Engineer: The target is an isochorismatase-like domain-containing protein.

Target sequence: MLVIVDMQNQILDEENEAYVPDGAALVKRIAKRLEQARADGEYILHTRDIPIEVKGTPDEEADALQLIPELKPLENEKVVKKYYYSIPPDVLIDIKKNLFEPEEEKKIEITGVETNICVLSNTIEIQSAFPDADFTINKTLVAGKNHESQGLDILRDFNVQIIDGTKQTNDQ

Starting binder: SRRFRRRLRRAIEALLDILEEWKENGEATPREIARLAAVIRQLIYGYYFHKYLYGDGDDGDDEFEALVERYREVLER

Structure prediction before any mutation:
């Protein structure tokens, strides 16, 4: 399964508090990985982070909160709204039951923003629901503002395989 | 399992260290502080949720409750 965390229009707007400086380049890198995931028939999960204050109002569907067009989900891909930074546990249980065969070996790759915020929290939360899955993060497919390396160090403690898609990080 | 809950305690502690540093040094905006605090709260809920689902003993719960108390104290500063 490929998980794409919070790749929403707001991260590309310099005037938005959610702005990610490397966001435009990140979109291109994730788009390539998404193309490969679709070709390989991987399950694809998208998340939208939505402020709880706008839940159930027209502002929930504001352009800033929509998924970036280059990463637009297909009809067979799952889109989950989240209001508290992580996917709700009941939604994760439904995904586990409905997307995977019971005996299927689970490989889960996490991408998106921000490395030490929603990427971190959602990776750990998904691992709680999928304790036997193999987790991977490609460093070039995640981004954030501050303390990204600390977020990755925590994820390594959770047995998440961190790789550098520009070169083999283990060759050092 | 016990290993997963131990990892959650370590993650909560590491994030509390960051949150405390951000509040003391002014390196983060109020919004960034609120977002990290929400992540820590989510992991705290994850700990209780994991215990509810798997019910595999009370090992490390005293350490966990100390982290919950520290979380409240850091937020009150």
């Amino acid at each position: 399964m490929l998980v794409i965390v919070d790749m929403q229009n707001q991260i590309l707007d310099e005037e938005n508090e959610a702005y990610v400086p490397d966001g435009a380049a990140l979109v291109k890198r994730i788009a390539k990985r998404l193309e490969q995931a679709r070709a390989d028939g991987e399950y694809i999960l998208h998340t939208r982070d939505i402020p709880i204050e706008v839940k159930g109002t027209p502002d929930e569907e504001a352009d800033a909160l929509q998924l970036i067009p280059e990463l637009k989900p297909l009809e067979n891909e799952k889109v989950v709204k989240k209001y508290y930074y992580s996917i709700p546990p009941d939604v994760l249980i439904d995904i586990k039951k409905n997307l995977f065969e019971p005996e299927e070996e689970k490989k889960i790759e996490i991408t998106g923003v921000e490395t030490n915020i929603c990427v971190l929290s959602n990776t750990i939360e998904i691992q709680s629901a999928f304790p036997d899955a193999d987790f991977t993060i490609n460093k070039t497919l995640v981004a954030g503002k501050n303390h990204e390396s600390q977020g990755l160090d925590i994820l390594r403690d959770f047995n998440v395989q961190i790789i550098d898609g520009t070169k083999q990080t283990n060759d050092q | 399992s016990r290993r997963f809950r131990r990892r959650l305690r370590r993650a909560i502690e590491a994030l509390l260290d960051i949150l405390e540093e951000w509040k003391e040094n002014g390196e983060a905006t109020p919004r960034e502080i609120a977002r990290l605090a929400a992540v820590i709260r989510q992991l705290i809920y994850g700990y209780y949720f994991h215990k509810y689902l798997y019910g595999d003993g009370d090992d490390g719960d005293d350490e966990f409750e100390a982290l919950v108390e520290r979380y409240r104290e850091v937020l009150e500063r």

Analyst: All structures and effects on binding here are model predictions, untested by any assay.

Engineer: What do L36A and Y54K do in the binder's second helix?

Analyst: The starting binder has no reliable placement on the target, so neither old residue has known partners. The pair is predicted to destabilize the complex. The mutant's placement is also uncertain, leaving the cause open.

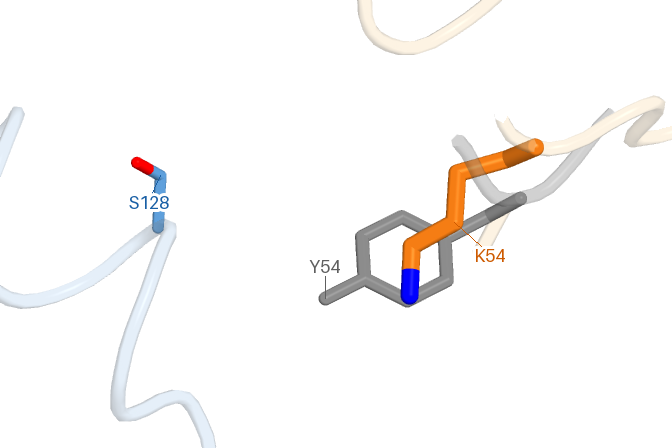
Binder mutation Y54K near target S128, with the old side chain gray, the new one orange and target residues blue. The close-ups each come from a single predicted structure, whose polar contacts are dashed; the text follows the consensus of the predictions, so the two can differ.

Engineer: Back on the starting binder, how about R35V with L43Y?

Analyst: Both sit in the second helix, with unknown partners. Exchanging a charge for a small hydrophobic group and adding a ring is expected to hurt, though no dependable contacts show why.

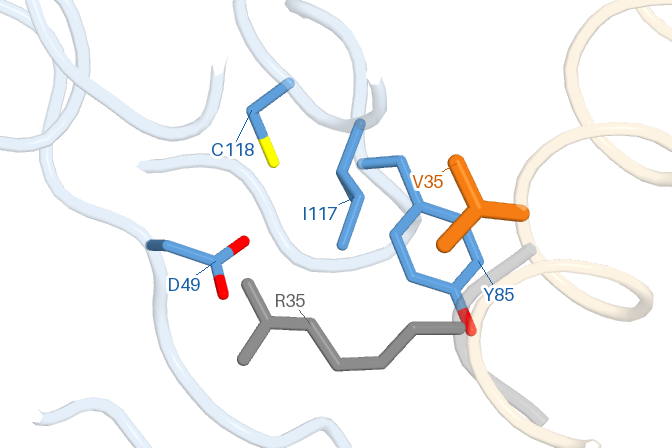
R35V beside target D49, Y85, I117 and C118.

Engineer: And V39L alone?

Analyst: Lengthening this second-helix side chain by one carbon is predicted to destabilize the complex. Neither valine nor leucine can be assigned contacts.

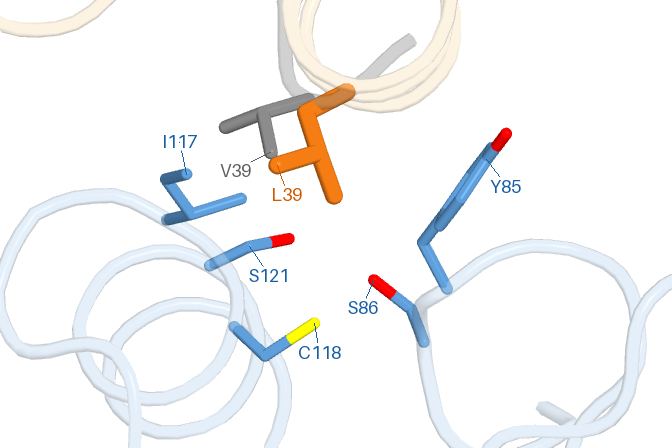
V39L with target Y85, S86, I117, C118 and S121.

Engineer: What if R35I and A38R move the arginine one turn along that helix?

Analyst: The old contacts are unknown, and the move is expected to hurt. The docking stays too uncertain to explain it.

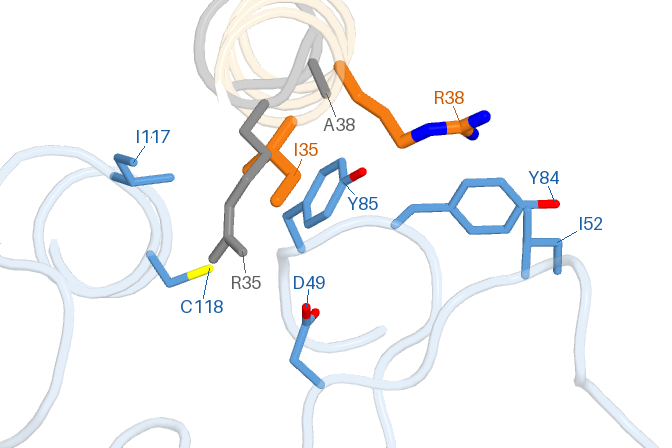
R35I and A38R near target D49, Y84, Y85 and I117.

Engineer: A11F and A38L put a bigger hydrophobic group on each of the first two helices.

Analyst: Neither alanine has an established partner. The prediction is a less stable complex, again with no trustworthy interface.

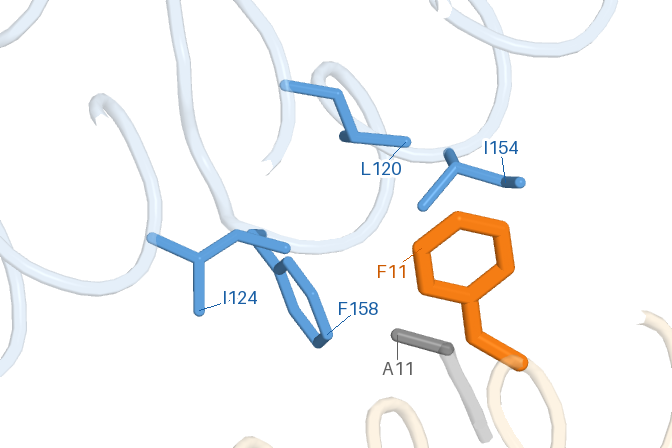
A11F with target L120, I124, I154 and F158.

Engineer: What about V39H with Y54T?

Analyst: These second-helix residues have no known contacts either. Adding one ring and removing another is expected to hurt, for reasons the structure leaves unresolved.

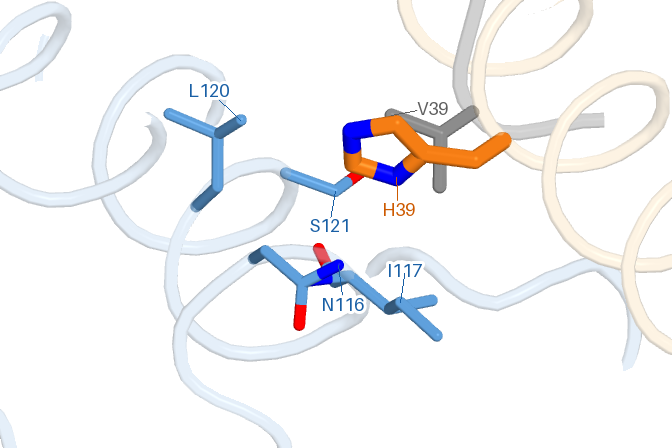
V39H beside target N116, I117, L120 and S121.

Engineer: R7Q and R41A take a positive charge from each helix.

Analyst: What those arginines touch is unclear. Their joint removal is predicted to destabilize the complex, and the binder still lacks a definite position.

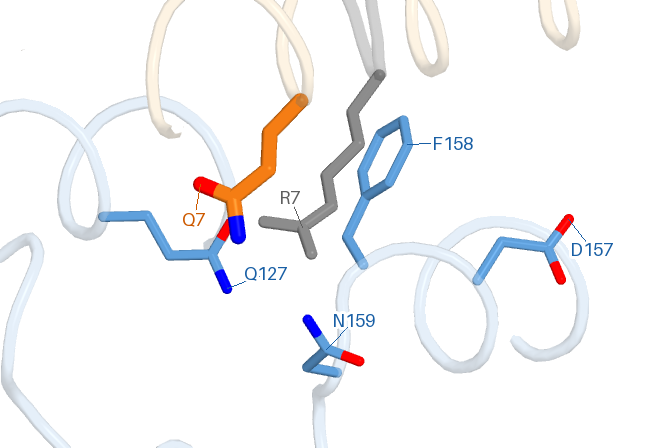
R7Q near target Q127, D157, F158 and N159.

Engineer: How about W22Y in the first helix and Q42E in the second?

Analyst: Neither old residue has defined partners. This mutant is predicted to stabilize the complex greatly and becomes the running best. The binder now docks convincingly: its Y22 rests against target H147 and hydrogen-bonds to it, while its E42 lies against target Y84 and S86. Tyrosine's combination of ring and hydroxyl may suit the histidine, but the two mutations share the credit.

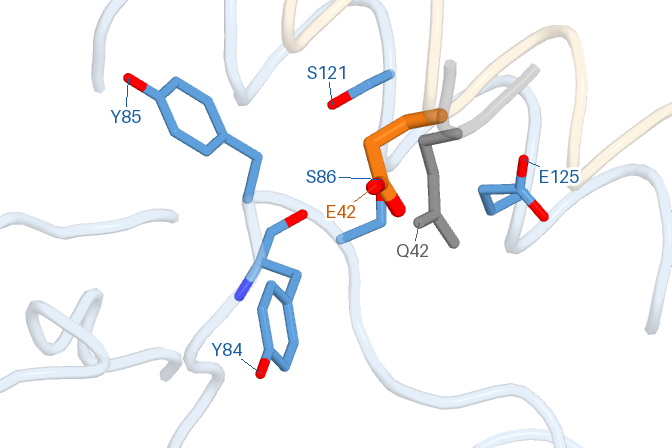
Q42E with target Y84, Y85, S86, S121 and E125.

Engineer: With those kept, what do R10Y and A38W do?

Analyst: Binder R10 forms a salt bridge with target D157, and binder A38 sits against target Y85. The pair is expected to hurt badly. The docking becomes unreliable, perhaps because tyrosine cannot replace the charge pair, or because tryptophan crowds that target ring.

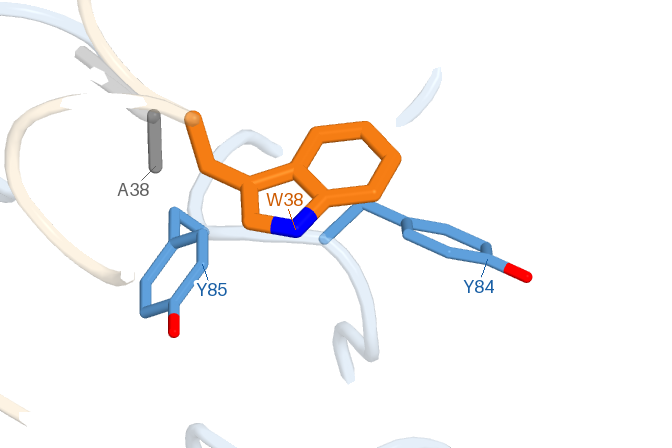
A38W beside target Y84 and Y85.

Engineer: And R31K with A38L?

Analyst: Binder R31, in the second helix, lies near the like charge of target K145 and holds target E17 through packing, a salt bridge and a backbone hydrogen bond. Binder A38 meets target Y85. A large destabilization is predicted. Lysine keeps the salt bridge and packing but loses the hydrogen bond, and leucine still meets the tyrosine. The missing bond or the added bulk could be responsible.

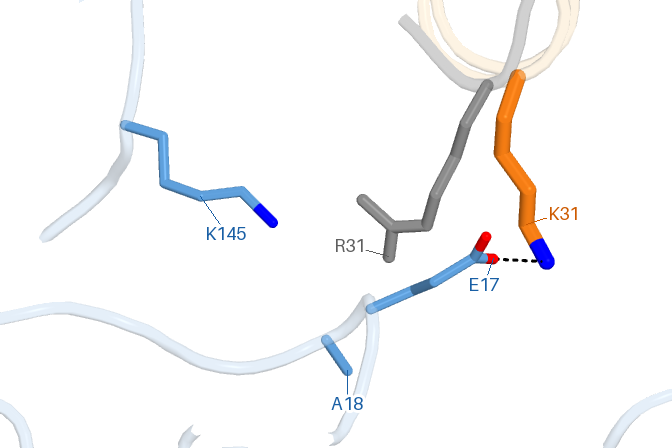
R31K with target E17, A18 and K145.

Engineer: Further along that helix, what about L43I and H50Y?

Analyst: Binder L43 leans on target I124, while binder H50 only grazes target S128. These mutations are expected to hurt. The tyrosine makes no more contact than histidine, and the new isoleucine hardly reaches target I124, suggesting that leucine's shape fits better.

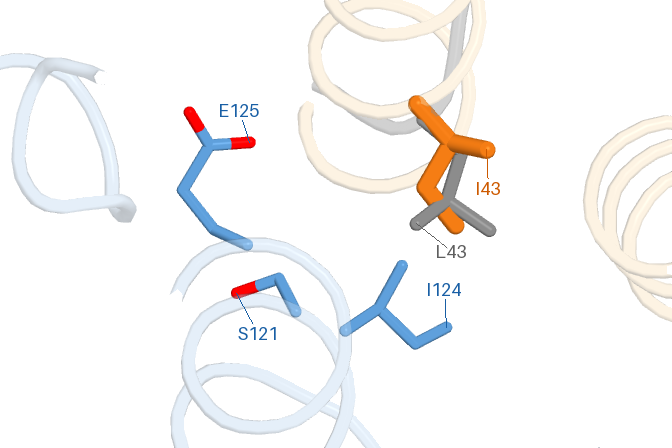
L43I near target S121, I124 and E125.

Engineer: What happens with R7Y and L53N?

Analyst: Binder R7 lies along target D157 and F158 and hydrogen-bonds to the aspartate's backbone. Binder L53 just brushes target I93 and S128. The complex is predicted to be strongly destabilized, with no credible docking left. Losing the arginine's more extensive contacts is a plausible cause, though L53N may contribute.

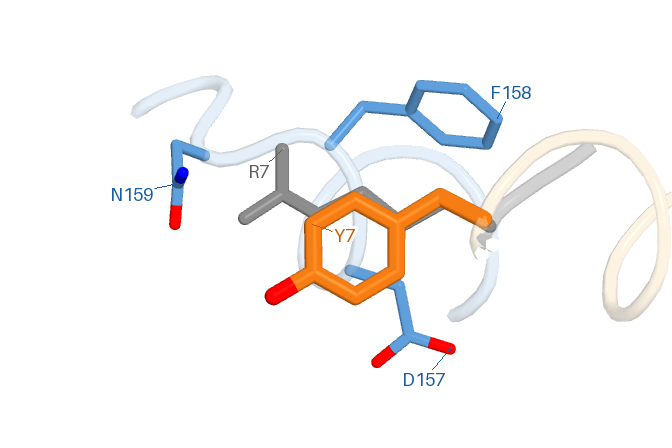
R7Y beside target D157, F158 and N159.

Engineer: And G46L by itself?

Analyst: Binder G46, in the second helix, scarcely touches target E125. Leucine is predicted to stabilize the complex, making this the running best. It settles against target I124, E125 and S128, probably filling space that glycine leaves empty, and it also favors a helix more than glycine does. Elsewhere, binder A14 gains contact with target I154 and binder R35 no longer sits near the like charge of target K145, although binder Y54 loses a hydrogen bond to the backbone of target S128.

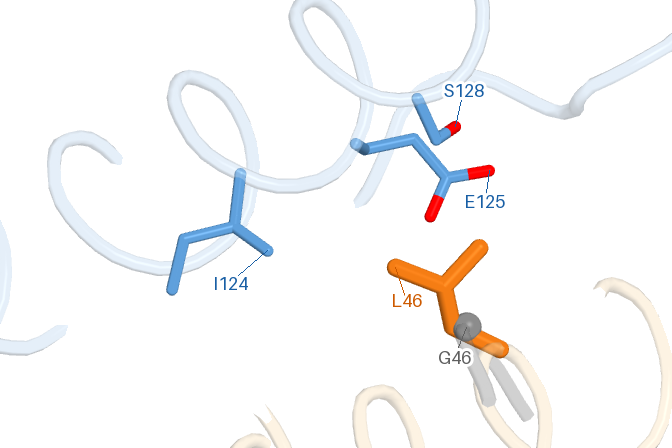
G46L with target I124, E125 and S128.

Engineer: On top of that, how do A14R and A38G fare?

Analyst: Binder A14 touches target I154, and binder A38 touches target Y85. Together the mutations are expected to help, so both join the running best. Arginine keeps the contact with the isoleucine, while glycine nearly gives up the tyrosine. Extra room there, or positive charge near the target's aspartates, might matter, but the contacts don't explain the gain.

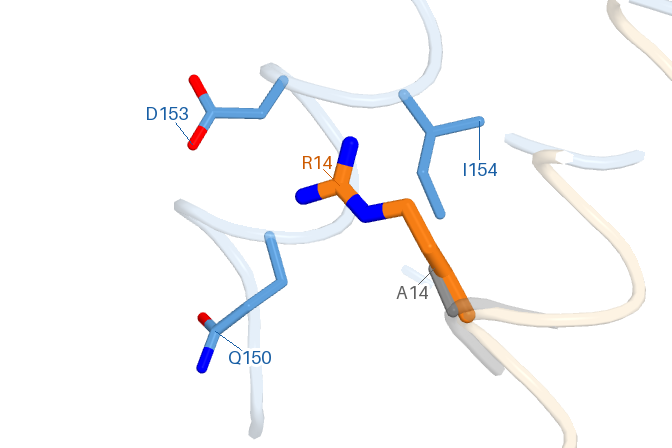
A14R near target Q150, D153 and I154.

Engineer: What about R7E with G38M?

Analyst: Binder R7 still contacts target D157 and F158, including the backbone hydrogen bond, and binder G38 skims target Y85. The prediction is destabilization. Glutamate keeps the packing but loses that bond and puts negative charge beside the aspartate. Methionine presses against the tyrosine. Binder R14 gains a salt bridge to target D157, but binder R35 loses one to target D49, and binder V39 leaves target S121. Charge repulsion, a nudge to the second helix, or both could account for it.

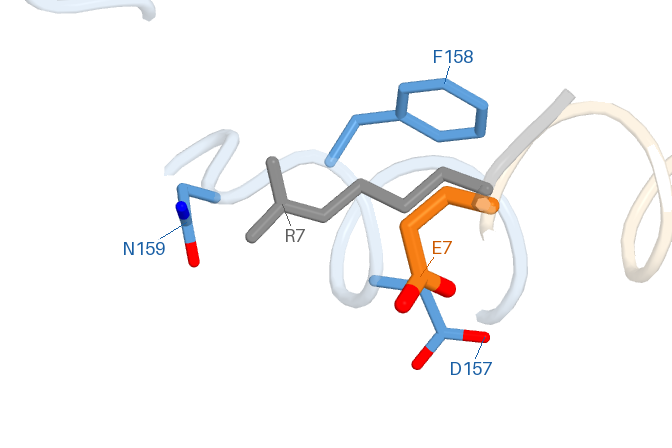
R7E with target D157, F158 and N159.

Engineer: And V39R with E42P?

Analyst: Binder V39 nestles among target Y85, I117 and S121, and binder E42 rests on target Y84. This mutant is expected to hurt severely, and its placement is no longer dependable. Arginine probably fits poorly in that snug, largely nonpolar spot, and proline tends to break helices. Either could be enough.

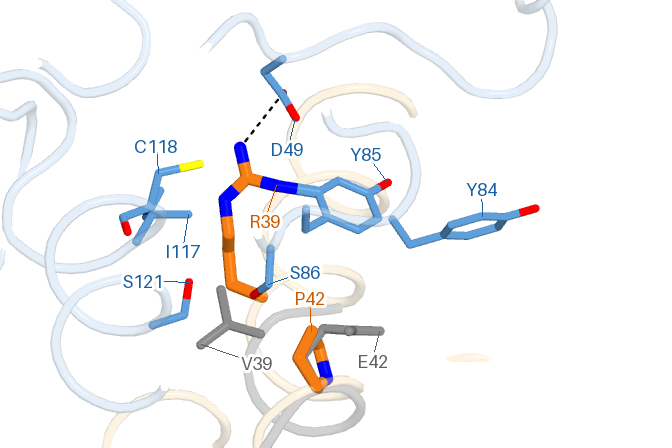
V39R and E42P among target Y84, Y85, I117 and S121.

Engineer: What does L46K do?

Analyst: Binder L46 covers target I124, E125 and S128. Lysine is predicted to destabilize the complex sharply. It still touches target I124 and forms a salt bridge with target E125, while binder R14 reaches target D153 and binder Y22 reaches target N116 and N146. However, binder F4 loses target I124, Q127 and S128. The new charge pair apparently cannot repay the lost packing around this patch.

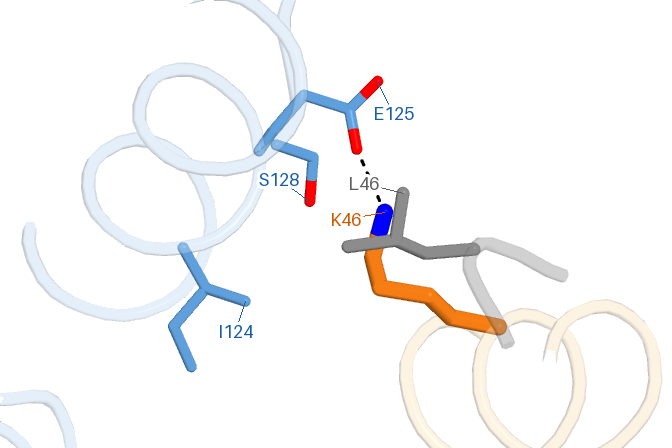
L46K beside target I124, E125 and S128.

Engineer: Which design is best overall?

Analyst: The one carrying A14R, W22Y, A38G, Q42E and G46L. It is predicted to form a far more stable complex than the start, with a confidently modelled interface.

Final binder: SRRFRRRLRRAIERLLDILEEYKENGEATPREIARLAGVIRELIYLYYFHKYLYGDGDDGDDEFEALVERYREVLER

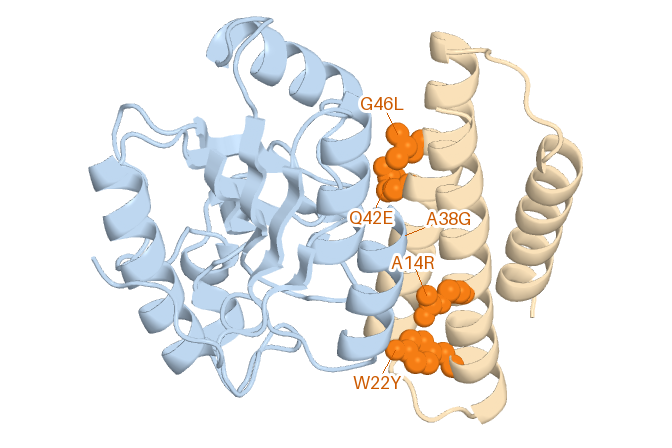
The whole final complex, with the target pale blue, the binder pale orange and side chains that differ from the start as orange spheres.

Engineer: So what does this target want from a binder?

Analyst: The predictions favor two helices presenting hydrophobic side chains flanked by polar ones. On the first, binder F4, L8, A11 and L15 cover the patch around target L120, I124, I154 and F158. On the second, binder V39 sits by target Y85 and I117, with L43 and L46 on target I124. Leucine at 46 has the clearest support, outdoing both glycine and lysine in single mutations.

Around that core, the predictions favor binder arginines at 7 and 10 for target D157, at 31 for target E17, and at 35 for target D49 and E114. They also favor binder Y22 against target H147 with E42 against target Y84, and R14 with a small residue at 38, though each of those gains belongs to a pair.

They argue against trading hydrophobic packing for charge at 46. More tentatively, since the evidence comes from paired mutations, they discourage bulk at 38, an acid at 7, arginine at 39 and proline within the second helix.